The surface in question on the Halobacterial output domain-containing protein from Halorientalis mixes grease with charge. The target's L55, L60 and V63, along with V71, V73 and F75, offer nonpolar surface, but they sit beside acidic D56 and D58 and basic R62. A binder has to cover the hydrocarbon without stranding those charges away from water or a partner.

Target sequence: MGSDRNDDGGEEGGRFRATWNPDDPDSLTDTIVNTVAEARGVDGMELSELLNDVLDPDALARVLASGSGTVTVTFTLDGQSVTVDSEGSVIVEPAAE

Starting nanobody: QVQLQESGGGLVQPGGSLRLSCAASGRGFTVRASSWFRQAPGKEREFVAVAFVGKPTPFYADSVQGRFTVSRDDAKNTVYLQMNSLKPEDTAVYYCAIDARVGSGPFRLYWGQGTQVTVSA

Predicted structure:
Amino acid sequence: MGSDRNDDGGEEGGRFRATWNPDDPDSLTDTIVNTVAEARGVDGMELSELLNDVLDPDALARVLASGSGTVTVTFTLDGQSVTVDSEGSVIVEPAAE
Amino acid sequence: QVQLQESGGGLVQPGGSLRLSCAASGRGFTVRASSWFRQAPGKEREFVAVAFVGKPTPFYADSVQGRFTVSRDDAKNTVYLQMNSLKPEDTAVYYCAIDARVGSGPFRLYWGQGTQVTVSA
């Protein structure tokens, strides 16, 4: 099957990766939304869940940047499992059905 | 202009429980998140838990997940950390930190002075 780069044939079996900048808290929201939208193959405006209903991304980013240990949080957004860590990683995978 | 007062630390046996409190006071401040960190002797400060004002889900470090519960009393600007099933490795000074702004200024983290928790037989 020919790939559109954002189908199951993507790297790592449907897993999408991106980086947010812990020194720029505004980057976390955009990174999460854009990565989830890419995983869903839609525009970010078409997501059915709002990130700010689940968490406060700017506050989370600031708290994560203040610790010396790695913190990993996982949540579901628009049917995708989102994993964010304090080192700047965002990973999005299909949630279990 | 934001002052944090922690309390509730102490000595407890393994398997026991403690409840920490952190009251924020001052004039004209707005809190966005309340969190707990801890630092054991000879180790770096590590994240424990965070609660977001107006959001349903707190987040926890893996080492405390299922044993600790963070909550807020928004009317009192107080965050709590309920610590159950305590282990010797939980021994540390526990610090609260709040993400807050004063007036129309920028959000910053404000830190308490810490409260000692000691878990030993």

Numbering runs sequentially along each chain, not by an antibody scheme. Structures and outcomes here are all computed, with each effect drawn from comparing modelled complexes rather than from measurement.

At the start, the nanobody's CDR2 meets the target around L55, CDR1 and CDR3 face the charged stretch, and the framework lies along target V63 to V71. Every edit is to the nanobody. Each mutant is made from, and compared with, the best design so far, which I call the reference.

R108→V in CDR3, compared with the reference, is predicted to preserve affinity. The arginine only grazes target R62, and valine makes no steady contact. Removing a positive charge near another might be expected to help, but this one seems too peripheral to matter. The reference stays.

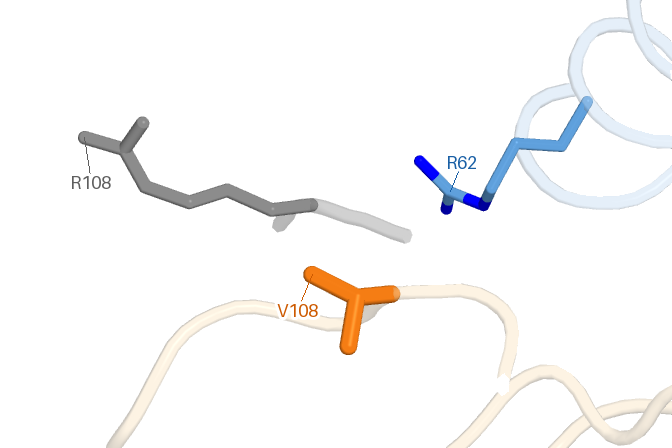
R108→V near target R62, with the old side chain gray, the new one orange and target residues blue. These views use one predicted model apiece and draw its polar contacts as dashes; only those that persist from model to model count as bonds in the text.

The L109→D mutant's predicted binding parallels the reference. This CDR3 leucine rests against target R62, and aspartate forms a salt bridge with it instead, while binder D99 loses contact with target A59. The new ion pair may only repay the lost packing and the cost of desolvating a carboxylate. Leucine remains.

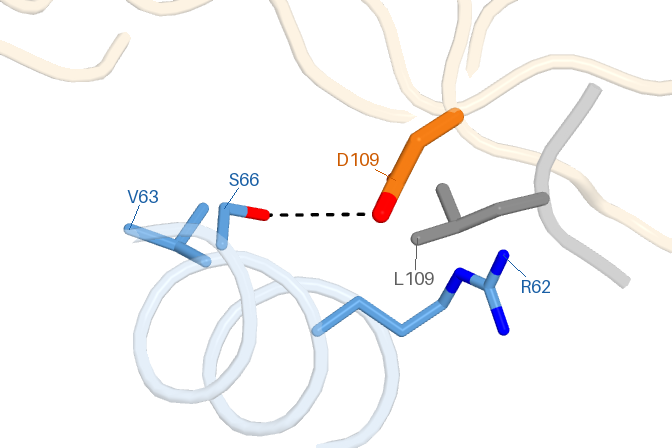
L109→D with target R62, V63 and S66.

For F52→I in CDR2, the computed call is unfavorable. Phenylalanine spreads across target L55, D56, A59 and L60, whereas isoleucine keeps only D56. Both are hydrophobic, so the likely problem is that a shorter, β-branched side chain cannot cover what the ring covers.

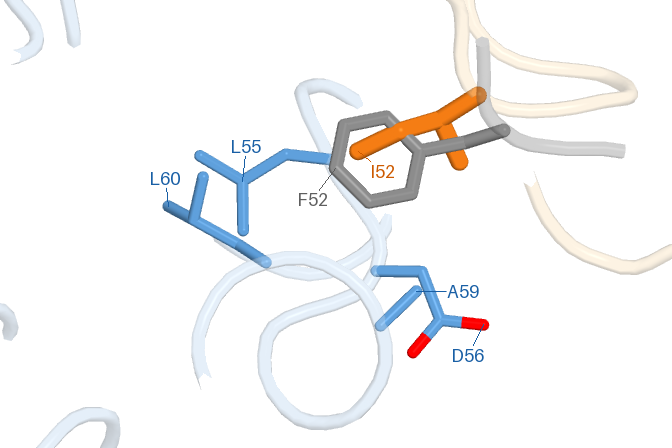
F52→I with target L55, D56, A59 and L60.

F59→S in CDR2 together with D99→N in CDR3 appears severely detrimental to predicted binding. In the reference, F59 lies on target L55 and V73, and D99 touches target A59 and forms a salt bridge with R62. The mutant cannot be placed with confidence. Losing a hydrophobic anchor and an ion pair at once is a plausible cause, but their shares cannot be separated.

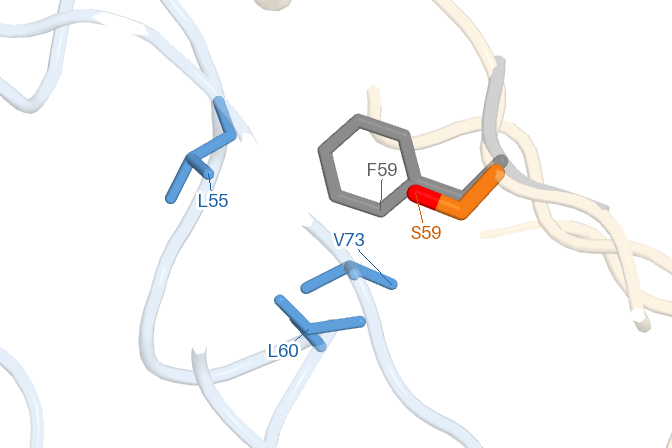
F59→S, laid onto the earlier design's pose, with target L55, L60 and V73.

R32→P in CDR1, combined with D99→N, is predicted to reduce affinity. R32 normally lies against target D56 and D58, and proline takes away its charge and constrains the backbone, while asparagine removes the charge that pairs with target R62. Again there is no reliable pose, and either edit could be responsible.

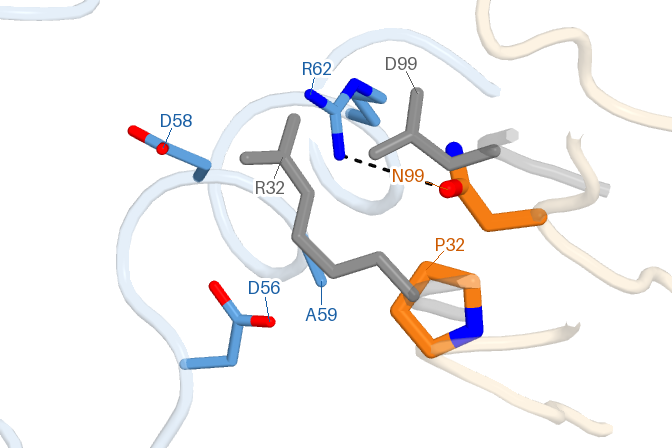
R32→P and D99→N with target D56, D58, A59 and R62.

The R32→K mutant's predicted binding outperforms the reference. Arginine touches target D56 and D58 without forming a salt bridge, whereas lysine makes one with D56. Binder F107 also comes into contact with target R62. The positive charge is still close to R62, so the gain probably comes from better pairing with the acid rather than relief of repulsion. K32 is carried forward in the new reference.

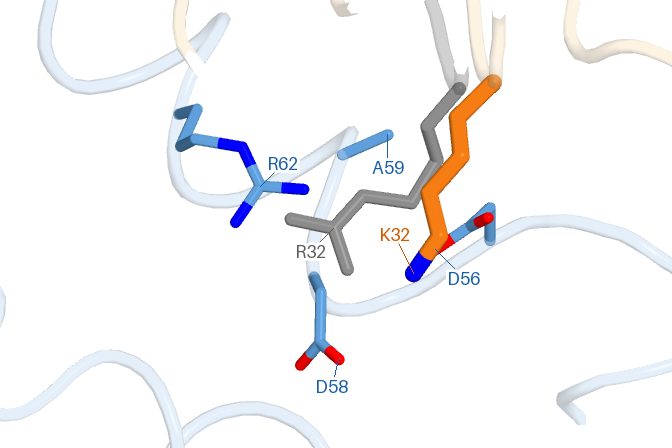
R32→K with target D56, D58, A59 and R62.

Taken alone, D99→N gets an unfavorable call in the model. The salt bridge to target R62 disappears, and asparagine merely brushes target D58, A59 and R62. Binder F107 loses its contact with R62 too, and K32 is no longer close to that arginine. Since the amide is nearly the same size as the acid, charge is the likely requirement, perhaps holding R62 where other side chains can reach it.

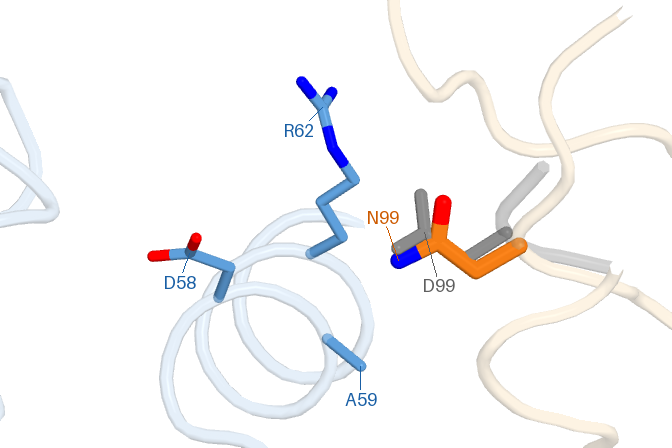
D99→N with target D58, A59 and R62.

V50→Y with F59→W, both in CDR2, appears very damaging to predicted binding. In the reference, V50 skims target V63, while F59 now nestles among target V54, L55, V73 and F75. The mutant has no dependable pose. Two enlarged side chains may overcrowd this hydrophobic surface, though neither can be singled out.

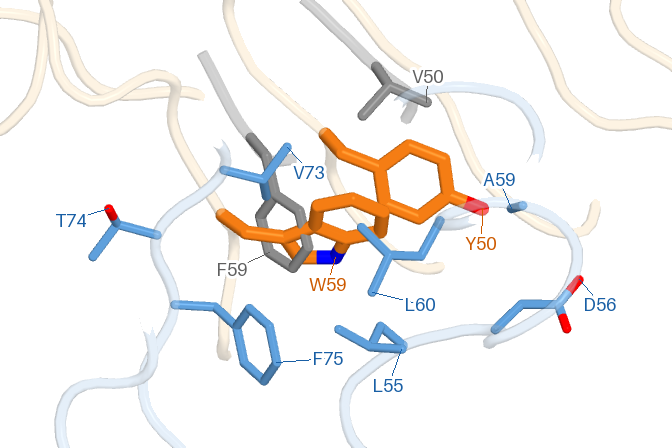
F59→W and V50→Y with target residues including L55, L60, V73 and F75.

V50→L with F52→L is predicted to leave affinity about where it is. L50 reaches target L60 and V63, which valine hardly approaches, while L52 keeps only target L55 of the ring's former partners. Binder F37 also picks up target G67, and binder P56 picks up V54. This looks like compensation, with one position covering what its neighbor gives up. The reference is unchanged.

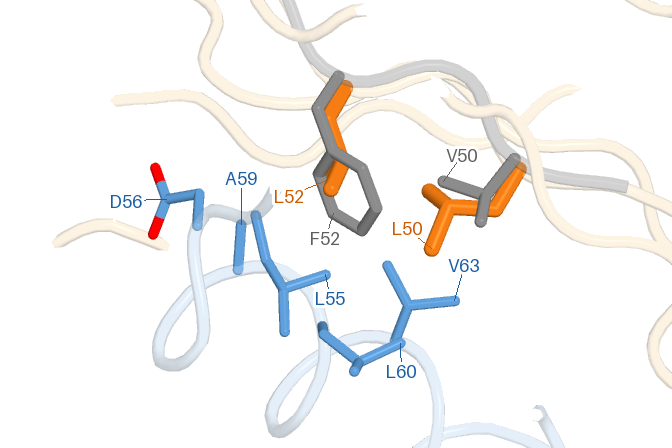
F52→L and V50→L with target L55, D56, A59, L60 and V63.

The mutant carrying K32→Y and, in CDR3, F107→Y underperforms the reference in predicted binding. Y32 loses the salt bridge and only glances off target D56, A59 and R62, while Y107 meets R62 as phenylalanine does. Binder K55 gains target D56, but binder R45 loses a hydrogen bond to target S68, and F47 and F59 let go of target V63 and V73, respectively. The missing ion pair is the natural suspect, although this double edit does not isolate it.

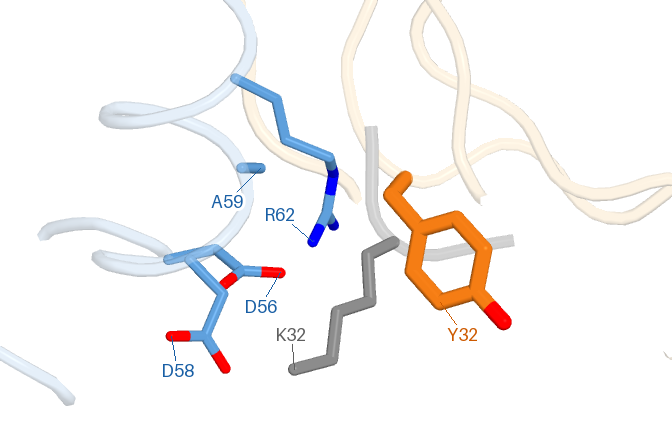
K32→Y with target D56, D58, A59 and R62.

For F52→H with L109→V, the computed verdict is unfavorable. Histidine makes only faint contact with target L55, D56 and A59, while valine sits more firmly on target R62, V63 and S66 than leucine does. The pose shifts, bringing binder F37 onto target V73 and binder E44 onto T70 and near the like-charged D85. Binder K32 loses its packing with target D56, F47 leaves V63, and R45 drops a hydrogen bond to S68. A smaller, polar ring may suit the patch poorly, but both edits could contribute.

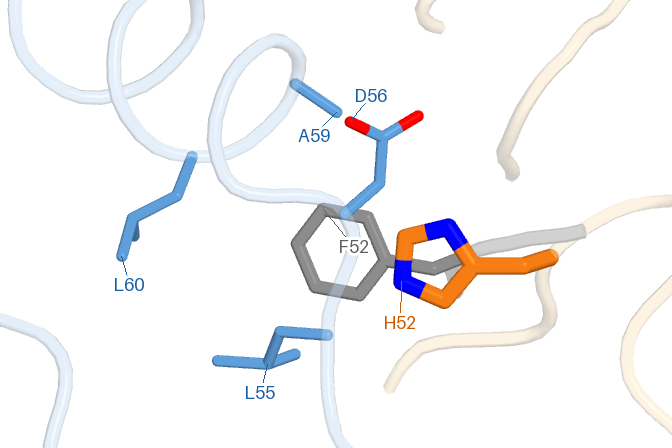
F52→H with target L55, D56, A59 and L60.

F107→Y by itself appears inconsequential for predicted binding. Either ring lies against target R62, and the hydroxyl adds no evident interaction. The reference keeps phenylalanine, and the result points to K32→Y as the more likely problem in the earlier pair.

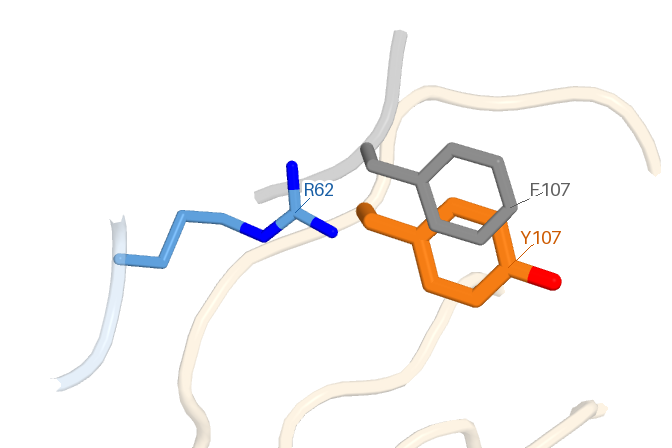
F107→Y with target R62.

F107→Y together with L109→M is predicted to enhance affinity. Y107 keeps the contact with target R62, and methionine settles against that arginine, where leucine only skims R62, V63 and S66. Binder F37 gains target G67 as well. Because tyrosine alone is neutral, methionine probably makes the difference, at least alongside Y107. Its flexible, unbranched chain may fit better along the arginine. Both edits enter the reference.

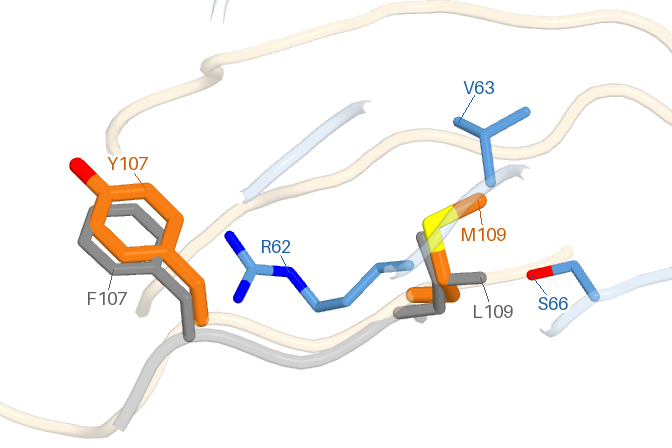
L109→M and F107→Y with target R62, V63 and S66.

With T30→S in CDR1 and the reversion M109→L, predicted binding falls short of the reference. Neither threonine nor serine at 30 has a steady target contact, while leucine returns to its loose touch on target R62, V63 and S66. That fits a preference for methionine, though an indirect effect of S30 is not excluded.

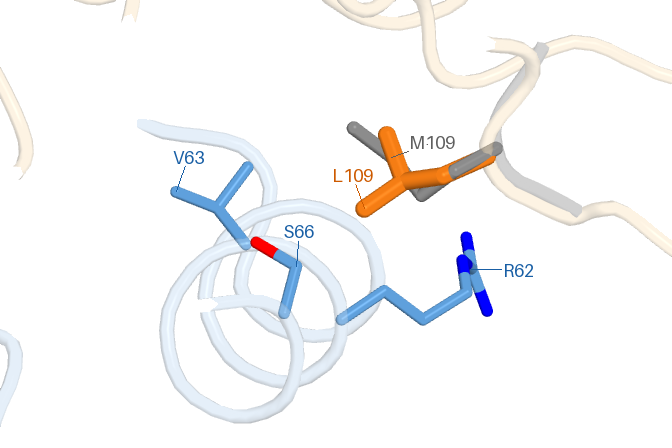
M109→L with target R62, V63 and S66.

For F52→K with P56→R, both in CDR2, the modelled call is strongly unfavorable. The reference has F52 across the patch around target L55 and L60, and binder P56 just brushing target D53 and V54. No trustworthy pose emerges for the mutant. The nearby acids might seem to invite positive charges, but these edits also sacrifice an aromatic contact and a backbone constraint, and either loss could matter.

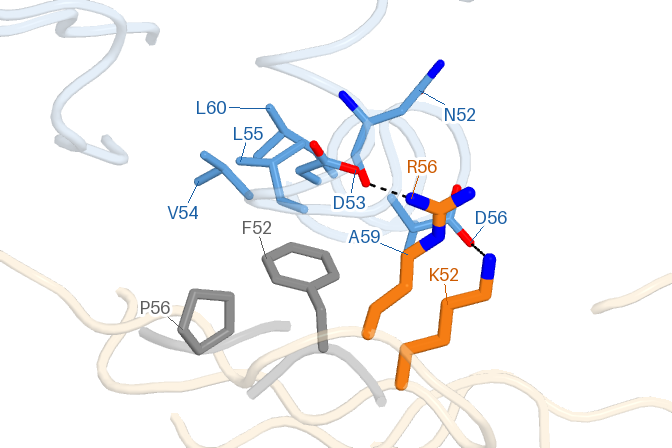
F52→K and P56→R with target N52 through D56, A59 and L60.

P56→H appears detrimental to predicted binding. Proline's light touch on target D53 and V54 gives way to no steady contact. Binder M109 gains target V63, but K32 loses a salt bridge that it makes to target D58 in this reference. With so little direct contact at stake, proline's job may be to shape CDR2.

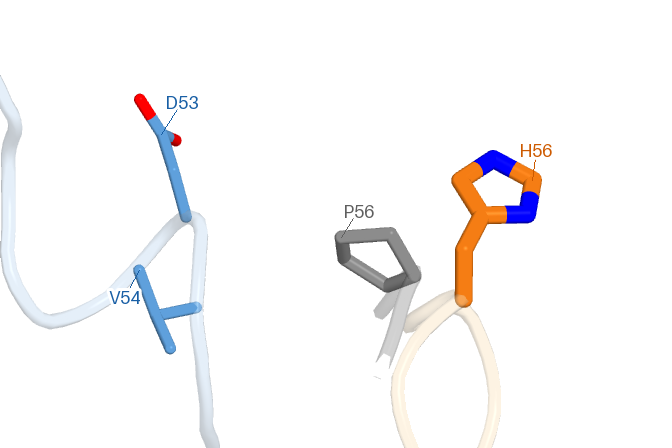
P56→H with target D53 and V54.

V31→I in CDR1 plus M109→L is expected to reduce affinity. Position 31 has no lasting target contact with either side chain, and leucine again trades methionine's hold on target R62 for a glancing approach. Seeing the loss with a different partner edit strengthens the case for M109.

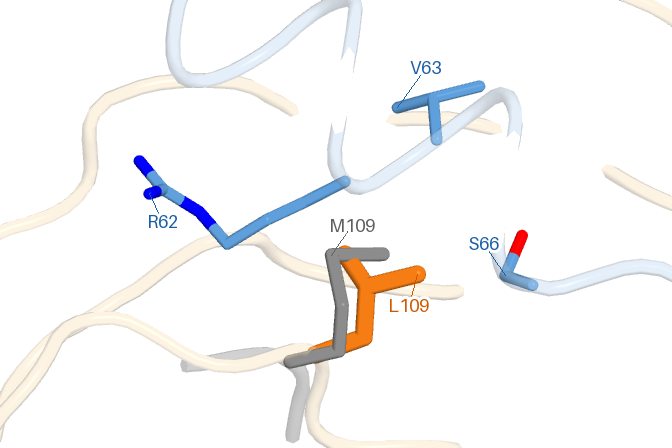
M109→L with target R62, V63 and S66.

The mutant with V31→I and R108→Q matches the reference in predicted binding. I31 stays off the target, and glutamine grazes target R62 much as arginine does. Binder Y107 loses its R62 contact at no apparent net cost. Both positions seem tolerant, which further implicates leucine in the previous mutant. Neither edit is kept.

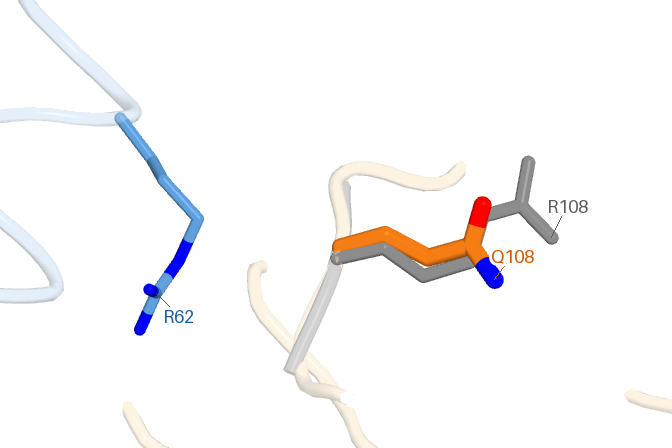
R108→Q with target R62.

For P58→K in CDR2, the computed call is favorable. Neither residue has a steady target contact, so direct contacts do not explain the gain. Elsewhere, binder K32 gains target A59, and binder S35 and V50 close onto target V63. Meanwhile, K32 loses its salt bridge to target D58, F47 leaves V73 and F59 leaves V54. Removing proline may let the loop reseat, or lysine may suit this acidic target at long range, but both are guesses. K58 is kept.

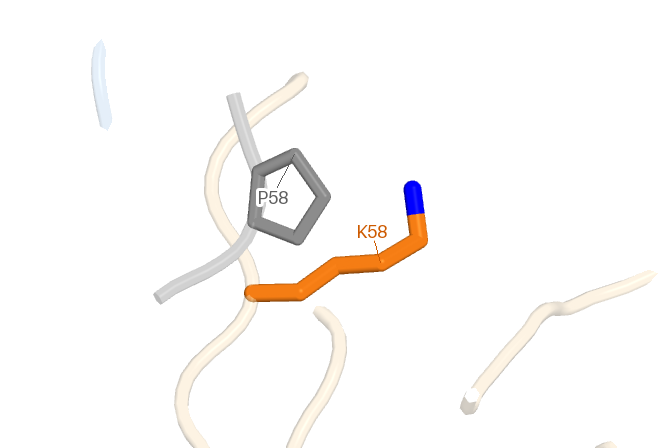
P58→K, with no target residue close enough to be drawn.

That mutant is the best design overall. It carries R32→K, P58→K, F107→Y and L109→M, has a confidently modelled interface, and is predicted to bind far better than the starting nanobody.

Final sequence: QVQLQESGGGLVQPGGSLRLSCAASGRGFTVKASSWFRQAPGKEREFVAVAFVGKPTKFYADSVQGRFTVSRDDAKNTVYLQMNSLKPEDTAVYYCAIDARVGSGPYRMYWGQGTQVTVSA

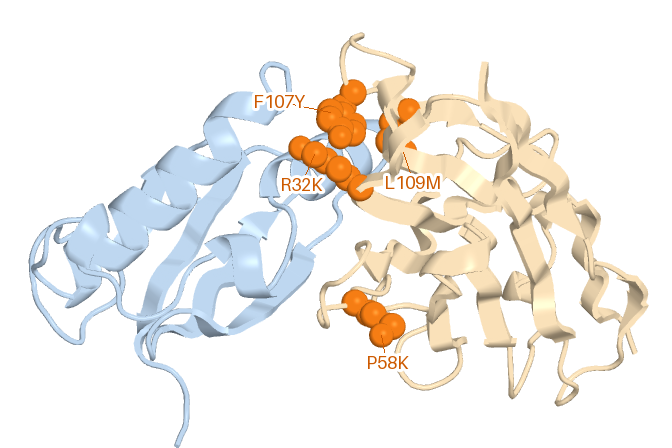
The final complex, with the target pale blue, the binder pale orange and side chains that differ from the start as orange spheres.

For this target, the predictions favor hydrophobic cover with well-placed charges beside it. Binder F52 covers target L55, A59 and L60, and binder F59 covers L55, L60, V73 and F75. Phenylalanine is the best-supported choice at both, although leucine at 52 is tolerated alongside L50, and F59 is only ever changed in double mutants. The charged stretch favors lysine at binder position 32 for target D56, aspartate at 99 for target R62, and methionine at 109 against R62 and V63. Either phenylalanine or tyrosine serves at 107.

In CDR2, the predictions favor proline at 56 and lysine at 58, apparently for indirect reasons. The framework supplies the rest, with binder F37, F47 and W111 covering target V63, S66, G67 and V71, and R45 hydrogen bonding to the backbone of target S66 and S68, though no edit tests these positions. Binder positions 31 and 108 offer little with the substitutions tried. The changes to avoid are removing the charge at 32 or 99, putting polar or uncompensated smaller residues on the hydrophobic patch, and enlarging 50 and 59 together.